The binder covers a largely helical surface of a bacterial chemotaxis protein, where a patch of aliphatic and aromatic side chains is bordered by acidic and basic ones. The binder is a nanobody of 123 residues. All structures and binding outcomes described here come from computational prediction, and none has been measured.

Target sequence: MKEFIEYLTRQIDAGRDDIMALEKDGRQDDADFAKVRTNIYEVCRTVTNALKDRPNAGAGAVKAQLERFRTAWQAALDKAREHGDARNIVVEETKLAALADVAAHFPEADR

Starting nanobody: QVQLVESGGGLVQAGGSLRLSCAASGADFEFMSMTWFRQAPGKEREFVAAVSPSGDSTTYLPSVKGRFTISRDNAKNTVYLQMSSLKPEDTAVYYCGGRYGFISISRRLIDYWGQGTQVTVSS

Structure prediction before any mutation:
Amino acid sequence: MKEFIEYLTRQIDAGRDDIMALEKDGRQDDADFAKVRTNIYEVCRTVTNALKDRPNAGAGAVKAQLERFRTAWQAALDKAREHGDARNIVVEETKLAALADVAAHFPEADR
Amino acid sequence: QVQLVESGGGLVQAGGSLRLSCAASGADFEFMSMTWFRQAPGKEREFVAAVSPSGDSTTYLPSVKGRFTISRDNAKNTVYLQMSSLKPEDTAVYYCGGRYGFISISRRLIDYWGQGTQVTVSS
């Protein structure tokens, strides 16, 4: 779990640097999507820190919450596609891509 | 899906007080930051106050700081805006906004919106 939290922290720090560089370069749309991506790492770290202190629900509770996010954001993406909402399609795709990366680094079992 | 419903708006005299509520359903509310925005006629929707998922962090529009207090009750899935010392310029439709993750004062980063509740402050 500590290695997972460190990974999330590195992604947050890298994302903040990316945002600053993009804004300085005048690439505001790219910066906005980087903010969306970075927030997913921040929310996942918040969830992990909130739930890891629960004795019998630590990693399992985190995984269940990440799956609830995935389900909710997939539904939002489906709705955005149904309505042809180009901006929200990109927003939800960005959230889901970041969440997939988070899930790929999630520890298989707490050792 | 997440649904947000505001209540508690109304007509109040200048100097008066009002408490707005925003009830959330269909969400893991404890992981959402909650934000109040307002929109006066002919103006863009503006940030008023926000609270972090835990309630530990709050941010306010400078002109309402000290007069308004945002709070949340995660057991009731509800966020509140206690408004005191109300002025006619506070007249607006007040919207509750929510997003998973940390506070953002940008309306473009809000994931879910309520329908709004009217606050009218008479002089």
């Amino acid at each position: 779990m500590k290695e997972f939290i460190e990974y999330l922290t590195r992604q947050i720090d890298a994302g903040r640097d990316d945002i600053m560089a993009l804004e300085k370069d005048g690439r505001q749309d790219d910066a906005d999507f980087a903010k969306v991506r970075t927030n997913i790492y921040e929310v996942c770290r918040t969830v992990t820190n909130a739930l890891k202190d629960r004795p019998n629900a630590g990693a399992g509770a985190v995984k269940a919450q990440l799956e609830r996010f995935r389900t909710a954001w997939q539904a939002a993406l489906d709705k955005a596609r149904e309505h042809g909402d180009a901006r929200n399609i990109v927003v939800e795709e960005t959230k889901l891509a970041a969440l997939a990366d988070v899930a790929a680094h999630f520890p298989e079992a707490d050792r | 899906q997440v649904q947000l419903v505001e209540s508690g708006g109304g007509l109040v005299q200048a100097g008066g007080s009002l408490r707005l509520s925003c009830a959330a359903s269909g969400a893991d509310f404890e992981f959402m930051s909650m934000t109040w925005f307002r929109q006066a006629p002919g103006k863009e929707r503006e940030f008023v106050a926000a609270v972090s998922p835990s309630g530990d962090s709050t941010t306010y529009l400078p002109s309402v700081k000290g007069r308004f207090t945002i709070s949340r009750d995660n057991a009731k899935n509800t966020v509140y805006l206690q408004m005191s010392s109300l002025k006619p310029e506070d007249t607006a439709v007040y919207y509750c906004g929510g997003r998973y993750g940390f506070i953002s004062i940008s309306r473009r980063l809000i994931d879910y919106w309520g329908q709004g509740t009217q606050v009218t402050v008479s002089s």

Residues are numbered sequentially along each chain, without an antibody numbering scheme. In the starting model, CDR1 lies against target Val47, Arg54, Gln65 and Arg68, while CDR3 spans a region that includes target Asp32, Asn39, Phe69, Trp73 and Lys95. Every mutation is in the binder. Each candidate is built on, and compared with, the best design so far, called the incumbent.

Arg108Lys, in CDR3, is predicted to be neutral. The arginine forms a salt bridge with target Asp32 and a backbone hydrogen bond to target Arg87. Lysine only packs against Arg87, while binder Arg99 gains a contact with target Asn39. Retaining the positive charge may be what makes the exchange tolerable. The starting design remains the incumbent.

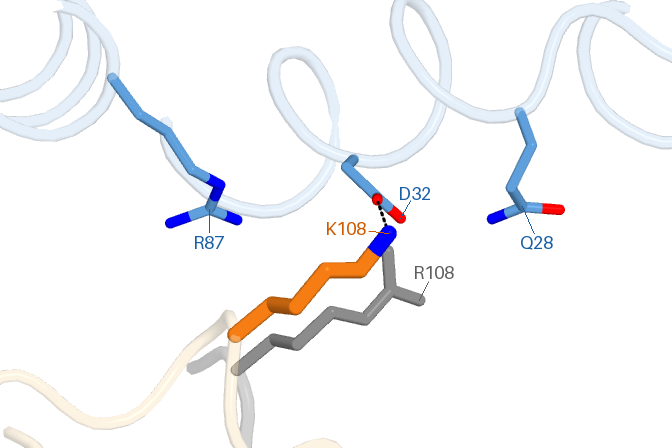
Arg108Lys near target Gln28, Asp32 and Arg87, with the old side chain in gray, the new one in orange and target residues in blue. In every panel, a dashed line is a polar contact in that particular model; a bond that most other predictions lack is treated as absent in the text.

Leu109Ser, at the next CDR3 position, is predicted to weaken binding. The leucine only grazes target Val36, yet with serine the model cannot place the binder confidently. A small polar side chain may remove hydrophobic cover or support for the loop. The leucine stays.

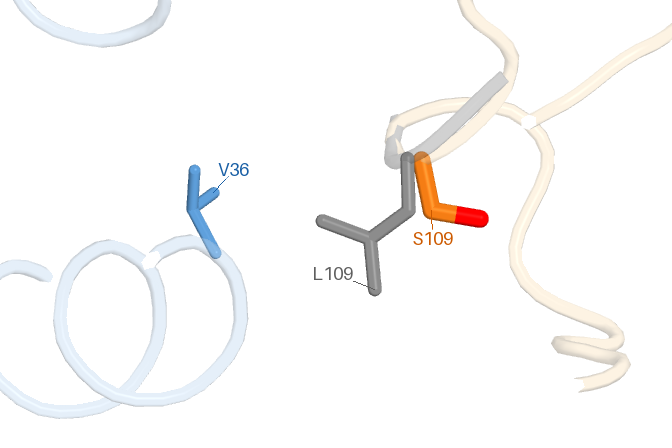
Leu109Ser beside target Val36, with the variant overlaid on the earlier design's pose.

Gly101Lys is inferior by the score and is dropped. This CDR3 glycine lightly brushes target Asn39 and Val43, and the lysine candidate has no reliable binding mode. There may be little room for a side chain here, or the loop may need the backbone freedom of glycine.

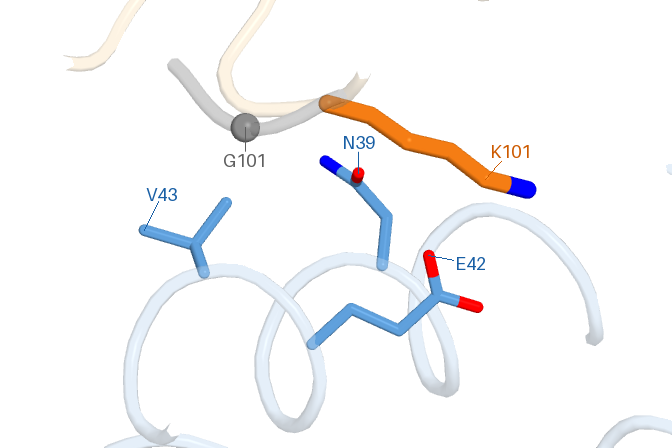
Gly101Lys with target Asn39, Glu42 and Val43.

The Leu109Arg candidate is predicted to be deleterious. The leucine's light touch on target Val36 gives way to an uncertain complex, as it does with serine. Since a small polar residue and a long charged one both fare worse, hydrophobic character is the likely preference. The incumbent is unchanged.

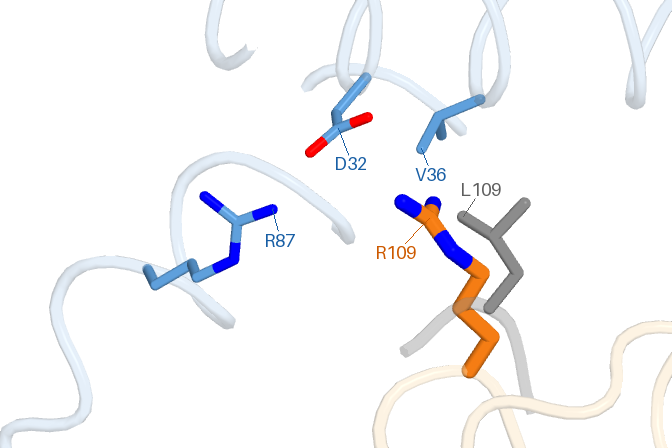
Leu109Arg among target Asp32, Val36 and Arg87.

Asp28Thr, in CDR1, is predicted to strengthen binding and becomes the incumbent. The aspartate hydrogen-bonds to target Gln65 and forms a salt bridge with target Arg68. Threonine gives up the bridge but keeps the hydrogen bond and packs against Gln65, and binder Arg99 picks up packing with target Asn39. The added contacts may compensate for the lost charge pair.

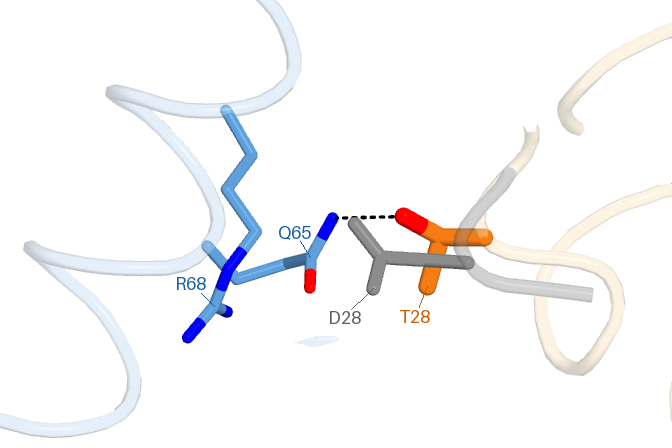
Asp28Thr with target Gln65 and Arg68.

Phe31Val and Phe102Arg together are inferior by the score, and neither is kept. In CDR1, Phe31 rests on target Val47, Ala50 and Gln65. In CDR3, Phe102 lies against target Glu42 and hydrogen-bonds through its backbone to target Asn39. The double mutant cannot be placed with confidence, and the loss cannot be assigned to either mutation.

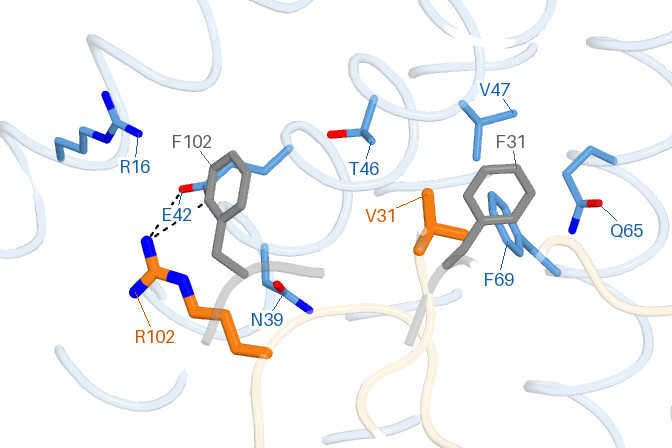
Phe31Val and Phe102Arg with target residues including Arg16, Glu42, Val47 and Gln65.

Phe31Met is predicted to weaken binding greatly. The ring's packing against target Val47, Ala50 and Gln65 is replaced by no dependable arrangement. Methionine is also hydrophobic, so the site probably calls for the broad, rigid shape of an aromatic ring. Phe31 is retained.

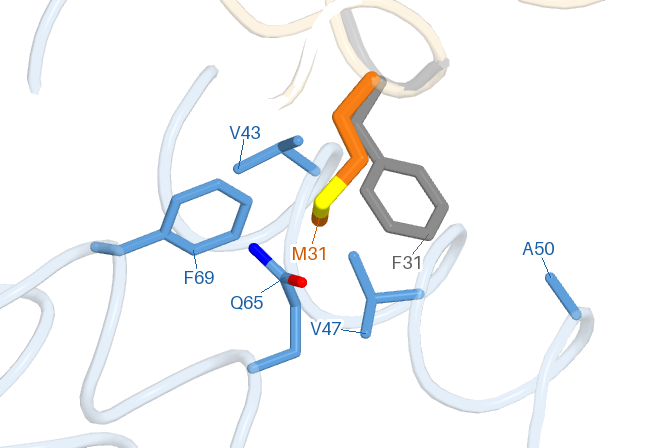
Phe31Met overlaid on the earlier design's pose, with target Val43, Val47, Ala50, Gln65 and Phe69.

Thr28Asp with Ser52Asp is superior by the score, and both are carried forward. The restored Asp28 regains its salt bridge with target Arg68 while keeping the hydrogen bond and packing with target Gln65. Position 52, in CDR2, has no persistent target contact as either residue. This candidate differs from the start only by Ser52Asp, so its advantage over the start points to that mutation, although the contacts do not explain why.

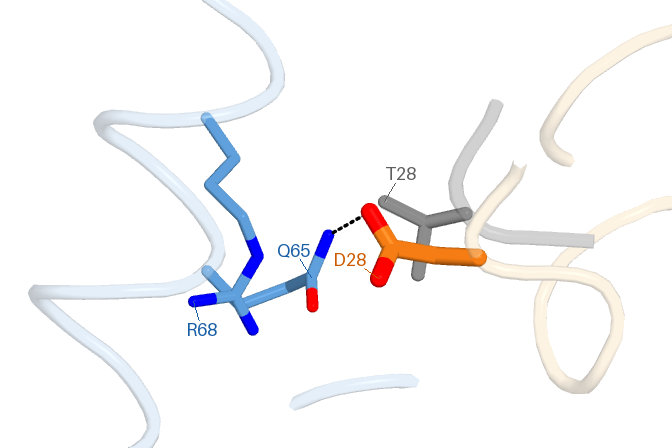
Thr28Asp with target Gln65 and Arg68.

Combining Arg99Gln and Arg108Ser in CDR3 is predicted to be strongly deleterious. In the incumbent, Arg99 hydrogen-bonds to and packs against target Asn39, and Arg108 pairs with target Asp32 despite lying near the like charge of target Arg87. Neither replacement holds a steady contact with the target. Two attachment points vanish at once, leaving their shares of the loss unclear, and both arginines stay.

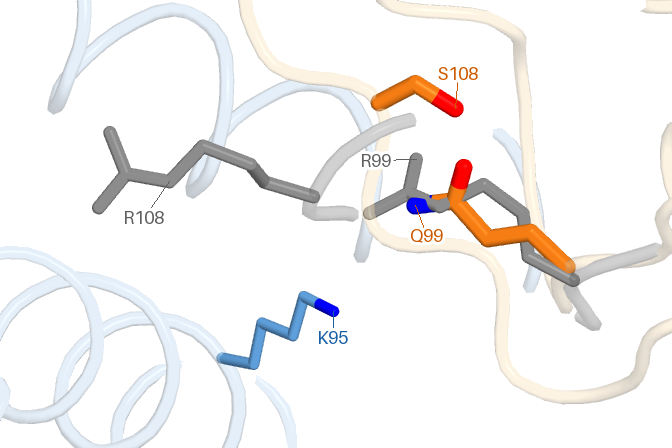
Arg108Ser and Arg99Gln with target Lys95, the old binder being overlaid on the new pose.

Asp28Tyr with Arg108Gln is far inferior by the score and is discarded. The pair removes the charges behind two salt bridges, to target Arg68 and Asp32 respectively, and no credible pose emerges. This candidate alone cannot show which change matters more.

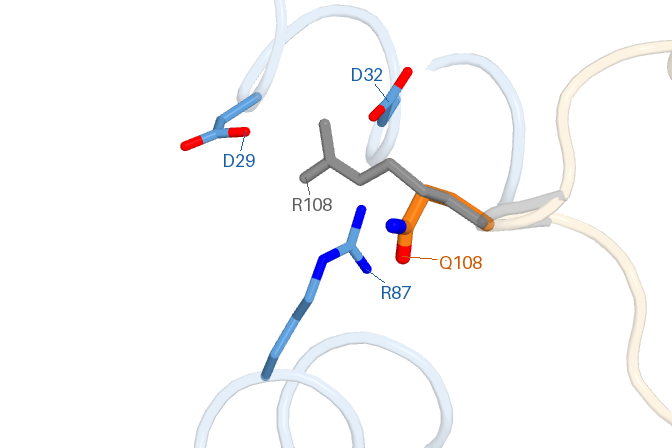
Arg108Gln overlaid on the earlier design's pose, with target Asp29, Asp32 and Arg87.

For Arg99Asn, the prediction is weaker binding. The arginine's hydrogen bond and packing with target Asn39 disappear, and asparagine makes no lasting contact in their place. Glutamine also loses contact here, which suggests that these shorter, neutral amides lack the necessary reach. The incumbent stands.

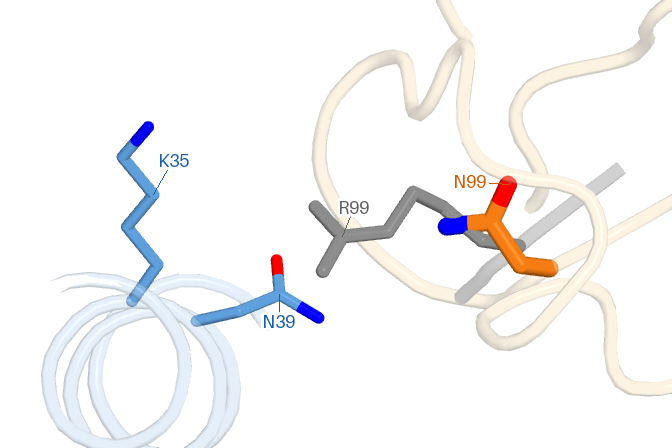
Arg99Asn with target Lys35 and Asn39.

The CDR3 pair Tyr100Leu and Asp111Glu is predicted to be deleterious. Leucine preserves the tyrosine's backbone hydrogen bond to target Asn39 and its packing on target Phe69, but loses target Trp73. Glutamate maintains the salt bridge with target Lys95 and avoids the aspartate's close approach to target Glu92. The missing aromatic contact is a plausible cause, though the two mutations are not separated. Neither is adopted.

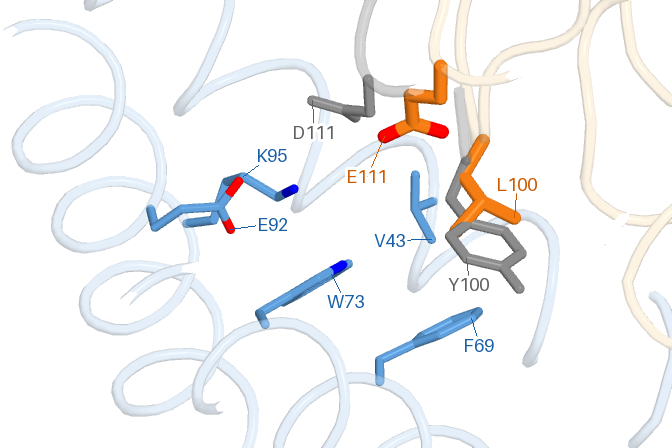
Tyr100Leu and Asp111Glu with target Val43, Phe69, Trp73, Glu92 and Lys95.

Arg108Gln on its own is predicted to weaken binding severely. Glutamine can donate hydrogen bonds but cannot replace the salt bridge with target Asp32, and the binder's placement becomes uncertain. This mutation would therefore be enough to account for the earlier result with Asp28Tyr. It is not kept.

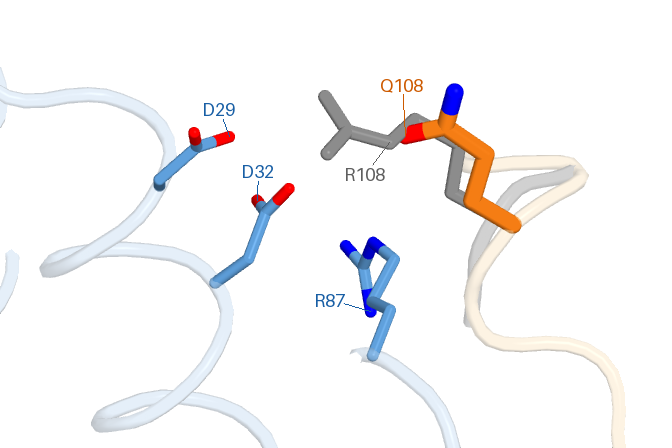
Arg108Gln with target Asp29, Asp32 and Arg87, shown on the earlier design's pose.

Arg108Tyr is much inferior by the score. A large neutral ring replaces the partner of target Asp32, and the model finds no convincing complex. Bulk apparently does not substitute for positive charge, so the arginine remains.

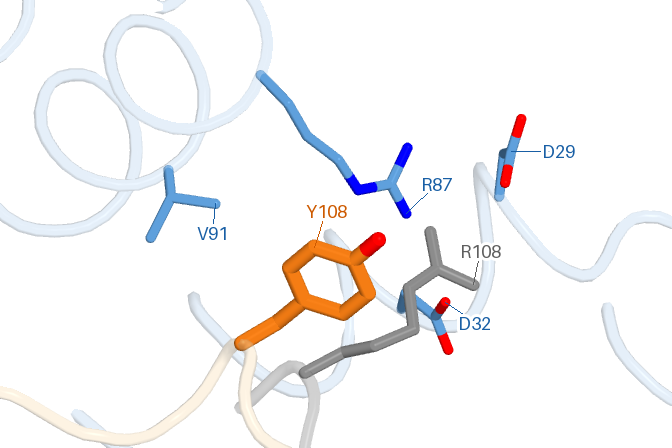
Arg108Tyr among target Asp29, Asp32, Arg87 and Val91.

Phe102Glu is predicted to be beneficial and gives a new incumbent. Glutamate keeps the phenylalanine's backbone hydrogen bond to target Asn39 and its packing against target Glu42, and adds a salt bridge with target Arg16. That new pair appears to outweigh the cost of placing a negative charge close to Glu42.

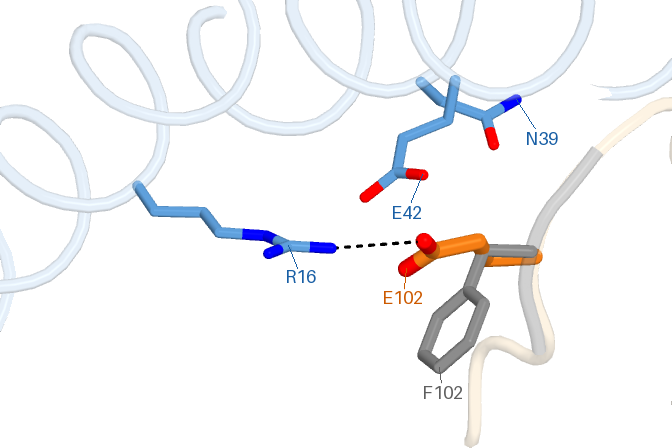
Phe102Glu with target Arg16, Asn39 and Glu42.

Tyr100Gln together with Asp111Ala is predicted to weaken binding by a wide margin. One mutation removes the ring that packs on target Phe69 and Trp73, and the other removes the carboxylate paired with target Lys95. The candidate has no trustworthy pose, and either loss could be responsible. Both original residues are retained.

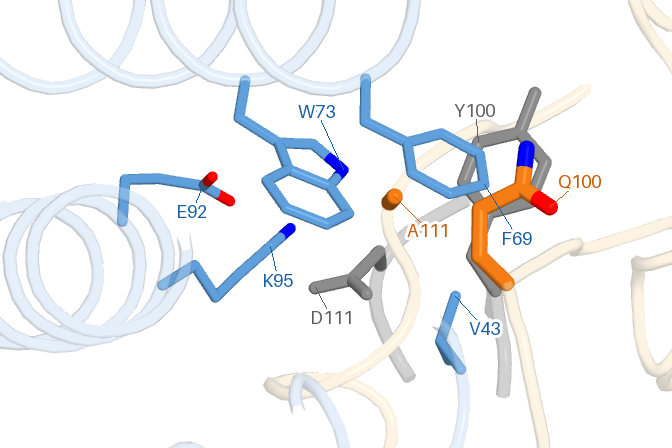
Tyr100Gln and Asp111Ala with target Val43, Phe69, Trp73, Glu92 and Lys95.

Arg108Glu is predicted to be highly deleterious. In this incumbent the arginine bridges to both target Asp29 and Asp32, and its backbone hydrogen bond to target Arg87 is present. With glutamate, the model settles on no firm arrangement. Repulsion from the two aspartates probably exceeds any attraction to Arg87, and the mutation is rejected.

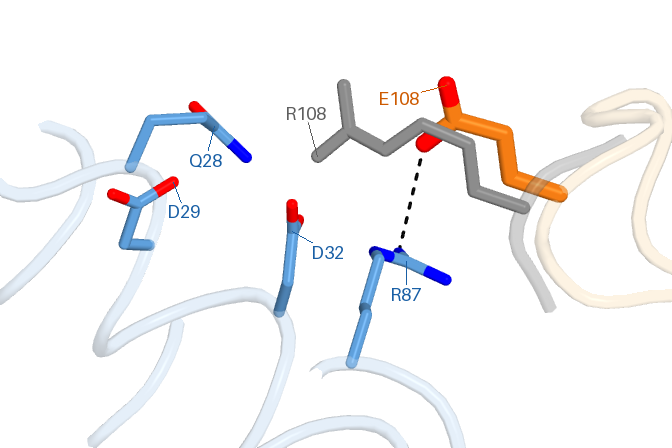
Arg108Glu with target Gln28, Asp29, Asp32 and Arg87.

The best design overall carries Ser52Asp and Phe102Glu, with position 28 back at aspartate. It is far superior to the start by the score, and its interface is predicted with confidence.

Final nanobody: QVQLVESGGGLVQAGGSLRLSCAASGADFEFMSMTWFRQAPGKEREFVAAVDPSGDSTTYLPSVKGRFTISRDNAKNTVYLQMSSLKPEDTAVYYCGGRYGEISISRRLIDYWGQGTQVTVSS

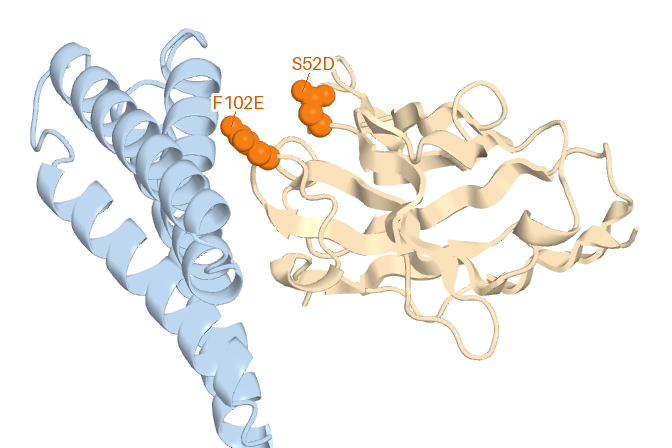
The final complex, with the target in pale blue, the binder in pale orange and side chains that differ from the start as orange spheres.

The predictions favor a binder that sets aromatic rings on this target's hydrophobic patch and matches the charges around it. Binder Phe31 covers target Val47, Leu51 and Gln65 in the final model, and binder Tyr100 covers target Phe69 and Trp73. The case for the ring is direct at position 31 but rests on paired mutations at position 100. Binder position 108 needs a positive side chain facing target Asp29 and Asp32, with arginine forming salt bridges and lysine tolerated in the starting design. Binder Arg99 supplies a long side chain that reaches target Asn39, and binder Leu109 ends up packed against target Asp32 and Lys35.

Acidic binder residues meet the target's basic ones: Glu102 pairs with Arg16, Asp28 with Arg68, Glu30 with Arg54 and Asp111 with Lys95. Of these, only Glu102 is shown to be a predicted gain in isolation, and position 28 also accepts threonine. Binder Asp52 is favored without a steady contact to explain it. The predictions argue against neutral or acidic residues at binder position 108, methionine at 31, shorter amides at 99, lysine in place of Gly101, and polar or charged replacements for Leu109.